Biochemist: The target is caffeine dehydrogenase subunit gamma: MSMHTIHCQINGKPRELNTEGRRTLGDLLRHDVGLTGTHYGCEHGVCGACTILFDGRTTRACLTLAVQADGHAITTVEGLANPDGTLSILQQAFHECHALQCGFCTPGMLATLTELIRDNPDPTEAEIRDALTGNLCRCTGYQSIVDAALLAAKRYREIGMAVSREETK

The starting nanobody is: EVQLVESGGGVVQPGGSLRLSCAASGSISSIDAIAWYRQAPGKQRELVALINRSGRIKSADSVKGRFTISRVNAKDTVYLQMNSLRPEDTALYYCYMLDFGGVDGLAYWGQGTLVTVSS

In silico complex, binder last:
């Protein structure tokens, strides 16, 4: 087994890491970096629990070799909160819509919906459900997650639109 | 920090054409989504057309075949070519950009440019 030095960004922080050539990115994140929010469900890429953002695109951490992260940027669920510890707009919408059930599927759902909203800030319910086909949820139905995505997208679109309130005085 | 300035609105007769421009104060090459929205009196703001970073386009059904969104990254400018204009296209048109570089990203709205289609 050969050891490799890789240089990547994880949640906006540059990292230099040594890894075996066959180690998965998910194992690197959980065990070497200590970011345990990434979950393994099936380890075959079908359940989506290990979904993260790799250069801003959804990727299955359980199917990605750690050495493939060299020169790239990784975002895990820990990196989807604001630096000051406050919830992101999407995370807050999950909370308000009761989409935060057992927490097992939530990290992958957040990653998938972050990618979706970035590419399409005005998604329909059908587009949201289509995006989530790769993220299985055993704890609840998808309706609360869909509602949270719609609410979050609406909030992203409405930033800066509430400017006229002071006119009435 | 990015400022958006729309231009190109005006009064035009039915069947006419207008080209809207949205100039950004900074680079748009990394912007995740760029869109035009419109708001007619008494109505909610609605999506007209969107182009994402990869160049995929989404347009409202009411404007398909008549309106074309484009981006010219070298000029930091987004355009909306509006052809075959109808009175129902009368609205305030807003440029919108979503820069998802941070946790919540930054949404930028222009002040809007008025399009009036009347005889």
């Amino acid at each position: 087994m050969s050891m490799h030095t890789i240089h990547c960004q994880i949640n906006g922080k540059p990292r230099e890491l040594n890894t075996e050539g066959r180690r998965t990115l998910g194992d690197l994140l959980r065990h070497d970096v200590g970011l345990t929010g990434t979950h393994y469900g099936c380890e075959h890429g079908v359940c989506g629990a290990c979904t993260i953002l790799f250069d801003g695109r959804t990727t299955r951490a359980c199917l990605t070799l750690a050495v493939q992260a060299d020169g790239h940027a990784i975002t895990t669920v820990e990196g989807l909160a604001n630096p000051d510890g406050t919830l992101s707009i999407l995370q807050q919408a999950f909370h308000e819509c009761h989409a935060l059930q057992c927490g097992f599927c939530t990290p992958g759902m957040l990653a998938t919906l972050t990618e979706l909203i970035r590419d399409n800030p005005d998604p329909t319910e059908a587009e949201i459900r289509d995006a989530l086909t790769g993220n299985l949820c055993r704890c609840t139905g998808y309706q609360s997650i869909v509602d949270a995505a719609l609410l979050a997208a609406k909030r992203y679109r409405e930033i800066g639109m509430a400017v006229s309130r002071e006119e009435t005085k | 920090e990015v400022q958006l300035v729309e231009s190109g609105g005006g009064v035009v007769q039915p069947g006419g054409s207008l080209r809207l421009s949205c100039a950004a104060s900074g680079s748009i090459s990394s912007i995740d989504a760029i869109a035009w929205y419109r708001q007619a009196p008494g109505k909610q703001r609605e999506l007209v057309a969107l182009i994402n970073r990869s160049g995929r386009i989404k347009s409202a059904d009411s404007v398909k075949g008549r309106f074309t969104i484009s981006r010219v990254n070298a000029k930091d400018t987004v355009y909306l070519q509006m052809n075959s204009l109808r009175p129902e296209d009368t609205a305030l048109y807003y440029c919108y950009m979503l820069d998802f570089g941070g946790v919540d990203g930054l949404a930028y709205w222009g002040q809007g440019t008025l399009v009036t289609v009347s005889s």

Every structure and every effect on binding discussed here comes from computation rather than measurement.

What happens with K58N and F100M together?

Structural biologist: Predicted affinity is far lower. Originally, the binder's Lys58 in CDR2 forms a salt bridge with target Glu127 and hydrogen bonds to Asn120 and the Asp122 backbone. Binder Phe100 in CDR3 rests against target Arg118 and Tyr156. The edits remove a positive charge and an aromatic ring, but the design cannot be placed reliably, and either loss could be responsible.

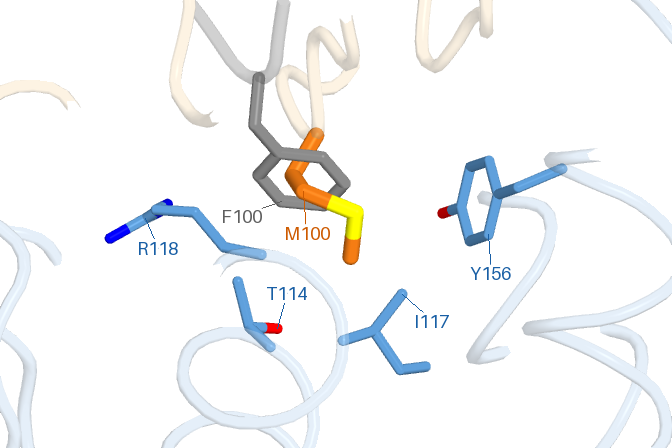
F100M is shown with the old side chain in gray, the new one in orange, and target Thr114, Ile117, Arg118 and Tyr156 in blue. Dashes in these pictures mark polar contacts in a single prediction; only those that persist from model to model count as bonds in the text.

Biochemist: How about A33E with D104L?

Structural biologist: Computed binding drops sharply. In the parent sequence, Ala33 in CDR1 lies against target Pro121, while Asp104 in CDR3 hydrogen bonds to target Tyr156 and the Ile89 backbone. Glutamate would put charge beside a nonpolar ring, and leucine's side chain cannot hydrogen bond. Both explanations are tentative, since no dependable complex emerges.

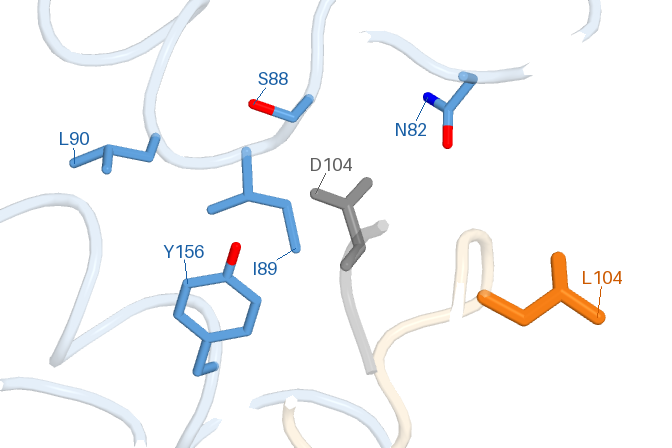
D104L is laid onto the earlier design's pose, near target Asn82, Ser88, Ile89 and Tyr156.

Biochemist: What do L98F and V103G do in CDR3?

Structural biologist: The modelled interface improves, and both enter the parent sequence. Binder Leu98 only grazes target Ile117 and Pro121, whereas phenylalanine packs against them and Tyr156, plausibly filling a hydrophobic patch. Binder Gly103 gives up valine's packing on the target loop around Leu80 but makes a backbone hydrogen bond to Tyr156. Binder Asp104 also trades its hold on target Ser88 and Ile89 for a hydrogen bond to Asn82. Neither edit can be credited alone.

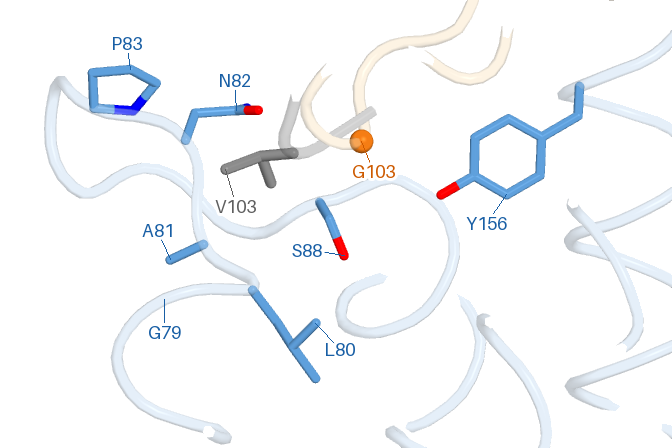
V103G is shown with target Leu80, Ala81, Asn82, Ser88 and Tyr156.

Biochemist: And N52K by itself?

Structural biologist: Predicted binding is greatly reduced, with no convincing bound arrangement. Binder Asn52 in CDR2 sits against target Asp119. Lysine might seem a natural partner for that acid, but its longer chain may not fit where the compact amide does.

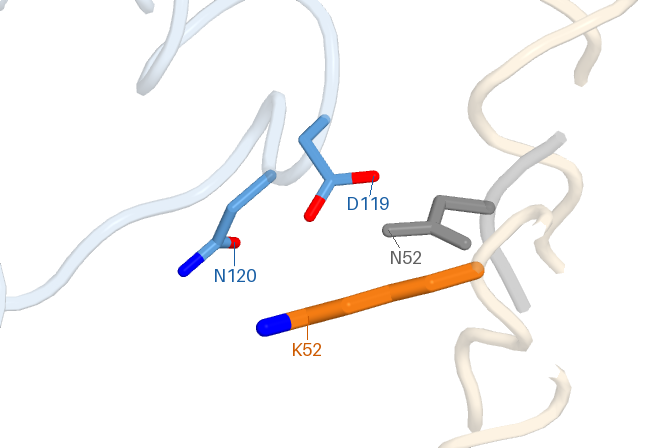
N52K appears beside target Asp119 and Asn120.

Biochemist: What does F100V change?

Structural biologist: Predicted affinity is lower. The parent's Phe100 spans target Thr114, Arg118 and Tyr156, while valine keeps only Arg118. The short, branched side chain probably cannot reach across this patch.

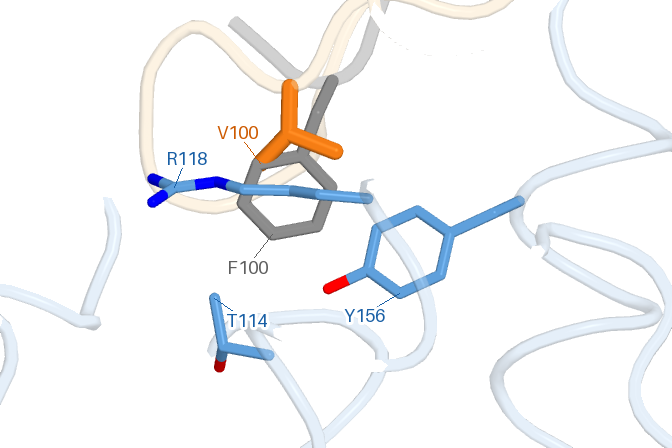
F100V is drawn with target Thr114, Arg118 and Tyr156.

Biochemist: Suppose K58N is paired with L106W?

Structural biologist: Computed binding goes down steeply, and the binder's placement becomes uncertain. Asparagine cannot reproduce the salt bridge from binder Lys58 to target Glu127. In CDR3, Leu106 only brushes target Ile159, and tryptophan adds considerable bulk there. K58N is a recurring suspect, though it is not isolated here either.

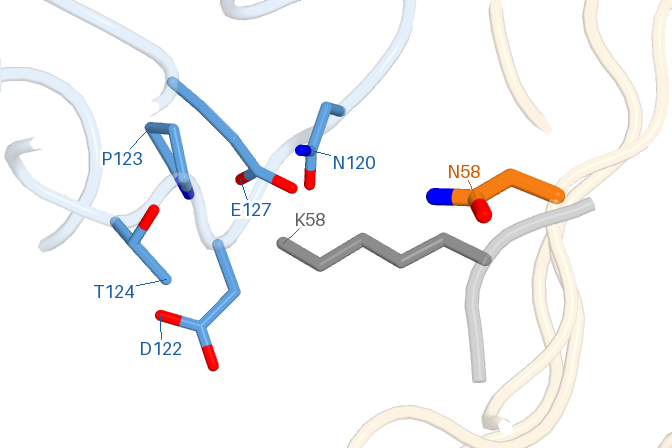
K58N is shown near target Asn120, Asp122 and Glu127.

Biochemist: What about F100L, G103D and L106V together?

Structural biologist: Predicted binding is much reduced. In the parent's CDR3, Phe100 covers the patch around target Arg118, the Gly103 backbone bonds to target Tyr156, and Leu106 skims target Ile159. Aspartate in place of glycine adds charge and restricts the backbone, which might disturb the loop. Without a trustworthy structure, the cause stays open.

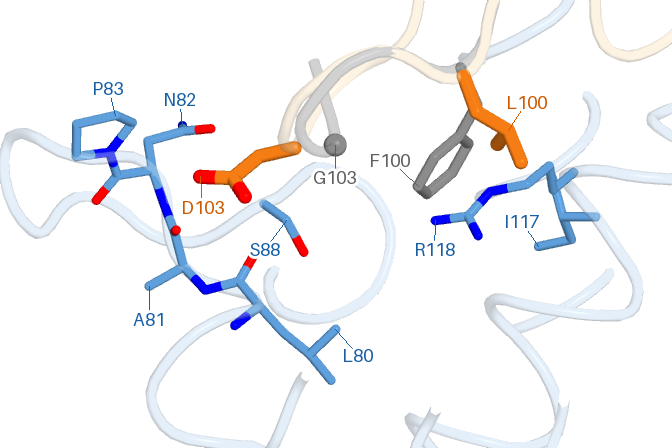
F100L and G103D are laid onto the earlier design's pose, with target Leu80, Asn82, Ile117 and Arg118.

Biochemist: How does S54R fare?

Structural biologist: Predicted affinity is higher, so the edit is carried forward. Binder Ser54 in CDR2 has no consistent partner, but arginine reaches target Asp119 to form a salt bridge. It also packs against target Arg57 despite their like charges. The new interactions apparently outweigh that repulsion.

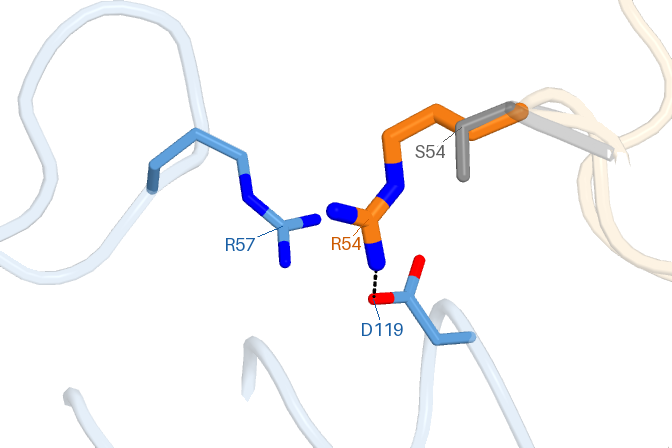
S54R is shown with target Arg57 and Asp119.

Biochemist: What follows from Y96V, G102L and G105S?

Structural biologist: The modelled interface deteriorates badly. Binder Tyr96 lies against target Pro121 and Arg157, and valine holds neither. Further along CDR3, Leu102 finds no steady partner where glycine grazes target Leu80. Binder Ser105 gains packing on target Tyr156, but binder Gly103 loses its hydrogen bond to that residue. Losing the ring at position 96 is a plausible cause, though replacing the glycines may also reshape the loop.

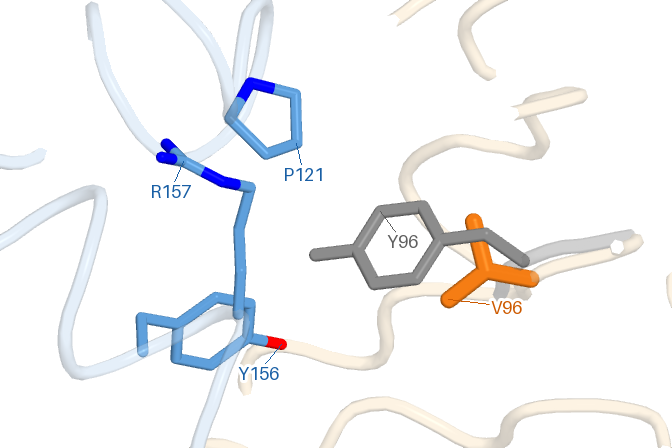
Y96V appears with target Pro121, Tyr156 and Arg157.

Biochemist: And F98Y with G103P?

Structural biologist: Predicted affinity is much lower, which the contacts do not readily explain. Binder Tyr98 keeps phenylalanine's packing on target Arg118, Pro121 and Tyr156 and also meets Ile117. Binder Pro103 retains the backbone hydrogen bond and adds packing on target Leu80, Ala81 and Asn82. Binder Arg54 does lose its packing against target Arg57. Burying a hydroxyl or stiffening the loop might carry a hidden cost.

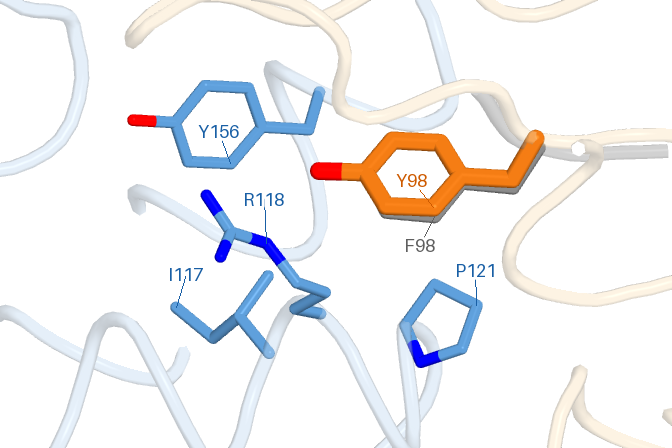
F98Y is drawn among target Ile117, Arg118, Pro121 and Tyr156.

Biochemist: What happens to a design with N52D, F98W and A107Y?

Structural biologist: Computed binding falls a long way, leaving no reliable complex. N52D puts an acid where the parent's Asn52 meets target Asp119. F98W enlarges a ring already fitted against target Pro121 and Tyr156, and A107Y adds bulk where CDR3 lightly touches the target helix around Gly160. Repulsion and crowding are both possible.

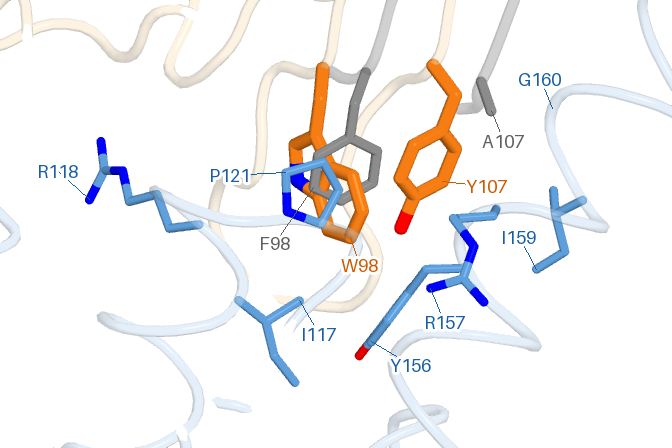
F98W and A107Y are shown with target Ile117, Pro121, Tyr156, Arg157 and Gly160.

Biochemist: How about R54H, F98G and D104N?

Structural biologist: Predicted binding is severely reduced, and the design finds no well-defined position. Histidine, shorter and mostly neutral, is unlikely to preserve the salt bridge from binder Arg54 to target Asp119. Glycine removes the binder's Phe98 ring from target Arg118, Pro121 and Tyr156. Those seem likelier causes than D104N, since the parent's Asp104 now makes only glancing contact, but the edits are not separated.

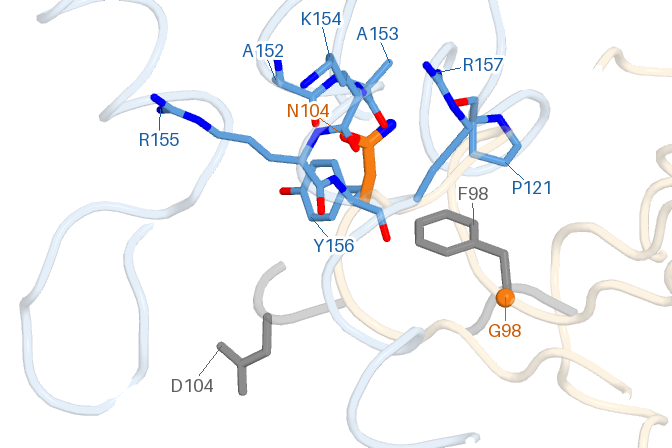
D104N and F98G are laid onto the earlier design's pose, near target Pro121, Tyr156 and Arg157.

Biochemist: What does F100E do alone?

Structural biologist: The modelled interface deteriorates markedly. Glutamate forms a salt bridge with target Arg118 but loses phenylalanine's packing on target Thr114 and Tyr156. As with valine, this suggests that nonpolar coverage of the patch matters, and a charge pair does not replace it.

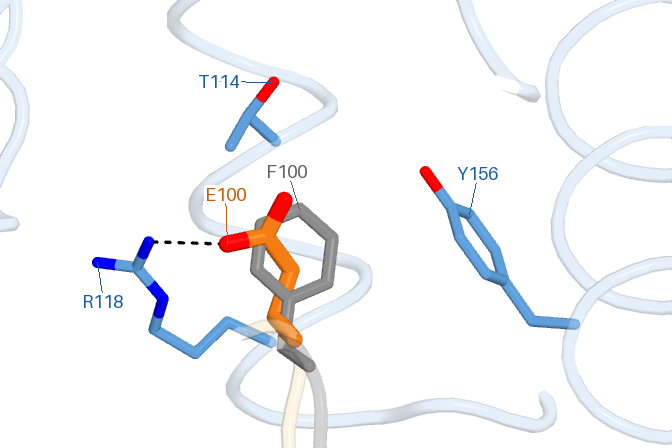
F100E is shown beside target Thr114, Arg118 and Tyr156.

Biochemist: And A33V, F100L and D104Q together?

Structural biologist: Computed binding goes up, and all three join the parent sequence. Binder Val33 keeps alanine's contact with target Pro121 and adds Asp119, although binder Leu50 loses its packing on that proline. Binder Leu100 covers target Thr114, Arg118 and Tyr156 as phenylalanine does, so an aromatic ring seems unnecessary there. Binder Gln104, like the aspartate, touches the target only lightly. The gain belongs to the combination, and it suggests that F100L is not the main problem in the earlier design with G103D and L106V.

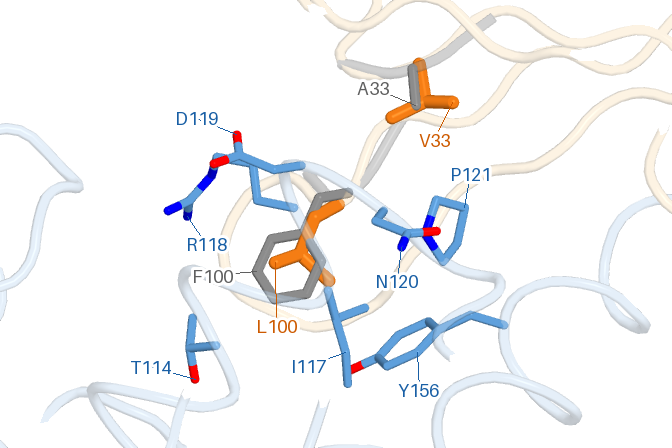
F100L and A33V appear with target Thr114, Arg118, Asp119, Pro121 and Tyr156.

Biochemist: What comes of L50R with N52D?

Structural biologist: Predicted affinity is far lower. In CDR2, Arg50 turns leucine's faint contact into packing and a hydrogen bond with target Asn120. However, binder Asp52 puts negative charge beside target Asp119, where asparagine is neutral. The binder's framework Tyr37 and its Lys58 also lose their hydrogen bonds to target Asp122. Repulsion and those losses probably outweigh the new bond.

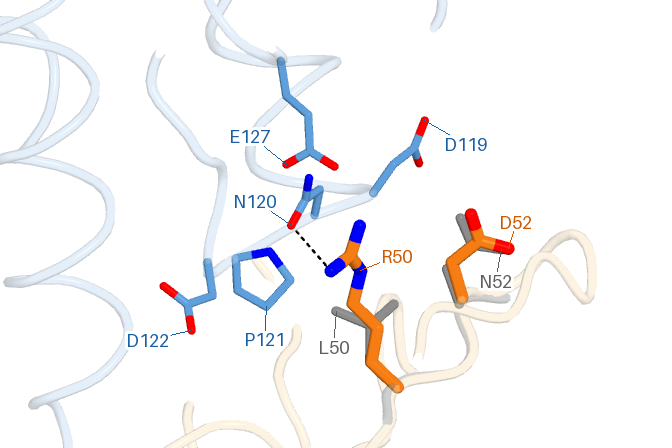
L50R and N52D are drawn with target Asp119, Asn120, Asp122 and Glu127.

Biochemist: What is the effect of Y96E?

Structural biologist: Predicted binding is drastically reduced, with no credible bound structure. Binder Tyr96 offers a broad ring to target Pro121 and Arg157. Glutamate could in principle pair with that arginine, but it appears to be a poor substitute for the ring's packing.

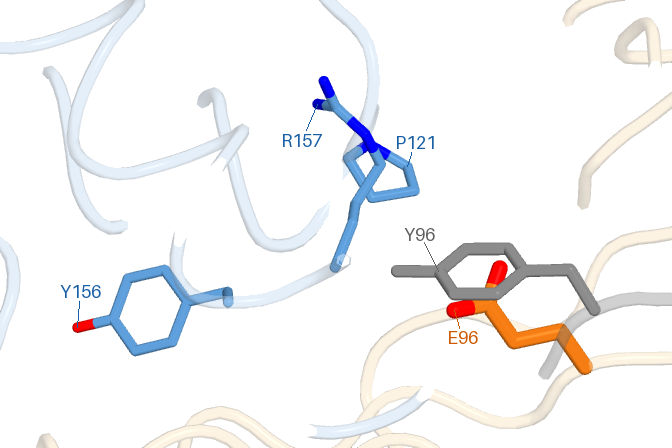
Y96E is shown near target Pro121, Tyr156 and Arg157.

Biochemist: How do D32L and A107Y fare?

Structural biologist: Computed binding goes down heavily, and the binding geometry is unresolved. In the parent, Asp32 in CDR1 lies against target Arg118, and Ala107 against target Ile159. Leucine removes a complementary charge, while tyrosine may crowd the target helix. Either could account for the drop.

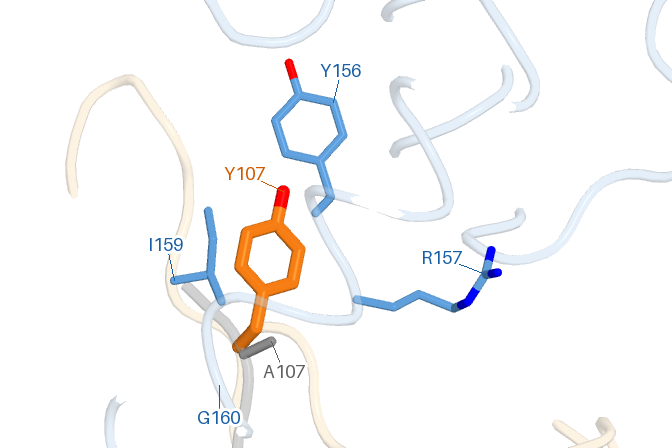
A107Y appears with target Tyr156, Arg157, Ile159 and Gly160.

Biochemist: What about Y96I with G102D?

Structural biologist: The modelled interface deteriorates sharply. Binder Ile96 loses tyrosine's contacts with target Pro121 and Arg157, and binder Phe98 shifts from target Ile117 and Tyr156 to Arg157. Where glycine only brushes target Leu80, binder Asp102 packs on target Leu53, hydrogen bonds to Thr75 and forms a salt bridge with Arg118. Those gains do not rescue the design, consistent with the other replacements of Tyr96.

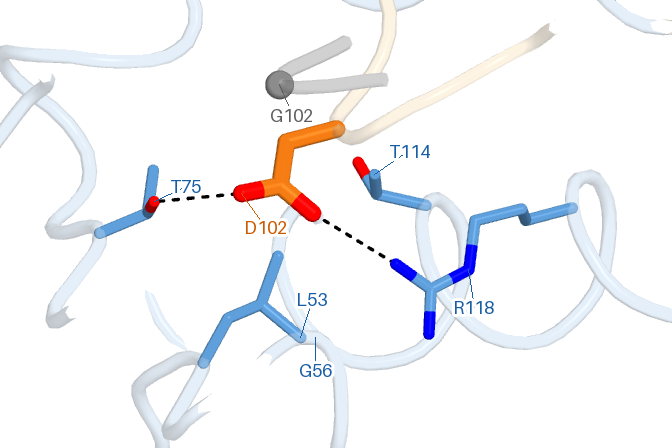
G102D is shown with the old binder laid onto the new pose, near target Leu53, Thr75 and Arg118.

Biochemist: Which design is best overall?

Structural biologist: The one carrying A33V, S54R, L98F, F100L, V103G and D104Q. Its predicted binding is greatly improved over the start, though confidence in the modelled interface is moderate.

Its sequence is: EVQLVESGGGVVQPGGSLRLSCAASGSISSIDVIAWYRQAPGKQRELVALINRRGRIKSADSVKGRFTISRVNAKDTVYLQMNSLRPEDTALYYCYMFDLGGGQGLAYWGQGTLVTVSS

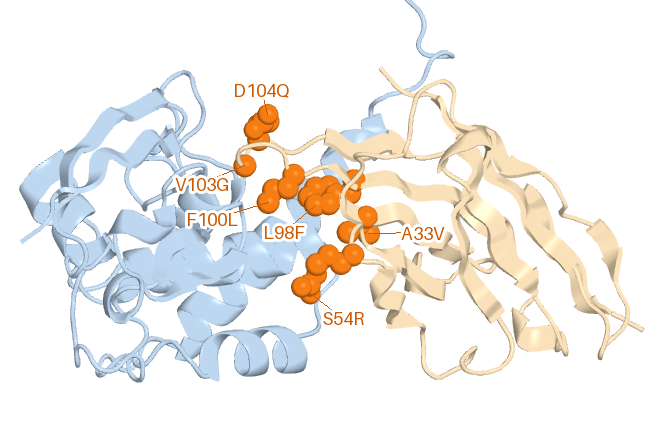
The whole final complex is shown with the target in pale blue, the binder in pale orange, and side chains that differ from the start as orange spheres.

Biochemist: So what does this target want from a binder?

Structural biologist: The predictions favor hydrophobic packing from CDR3 around target Pro121 and Tyr156. On the binder, that means tyrosine at 96, phenylalanine at 98, and leucine or phenylalanine at 100 to span target Thr114, Arg118 and Tyr156. Glycine at binder position 103 and a small nonpolar residue such as valine at 33 also suit, though their support comes from combined edits.

Around that core, they favor polar partners: binder Arg54 and neutral Asn52 for target Asp119, binder Lys58 for target Glu127, and binder Asp32 near target Arg118. The unedited framework contributes too, with Tyr37 bonding to target Asp122 and Trp109 to the target's Arg157 backbone.

They disfavor replacing the binder's Tyr96 ring, putting valine or glutamate at 100, and placing lysine or probably aspartate at 52. Bulk at 107 is also suspect, though never isolated. Above all, they argue against trading the core packing for a new salt bridge.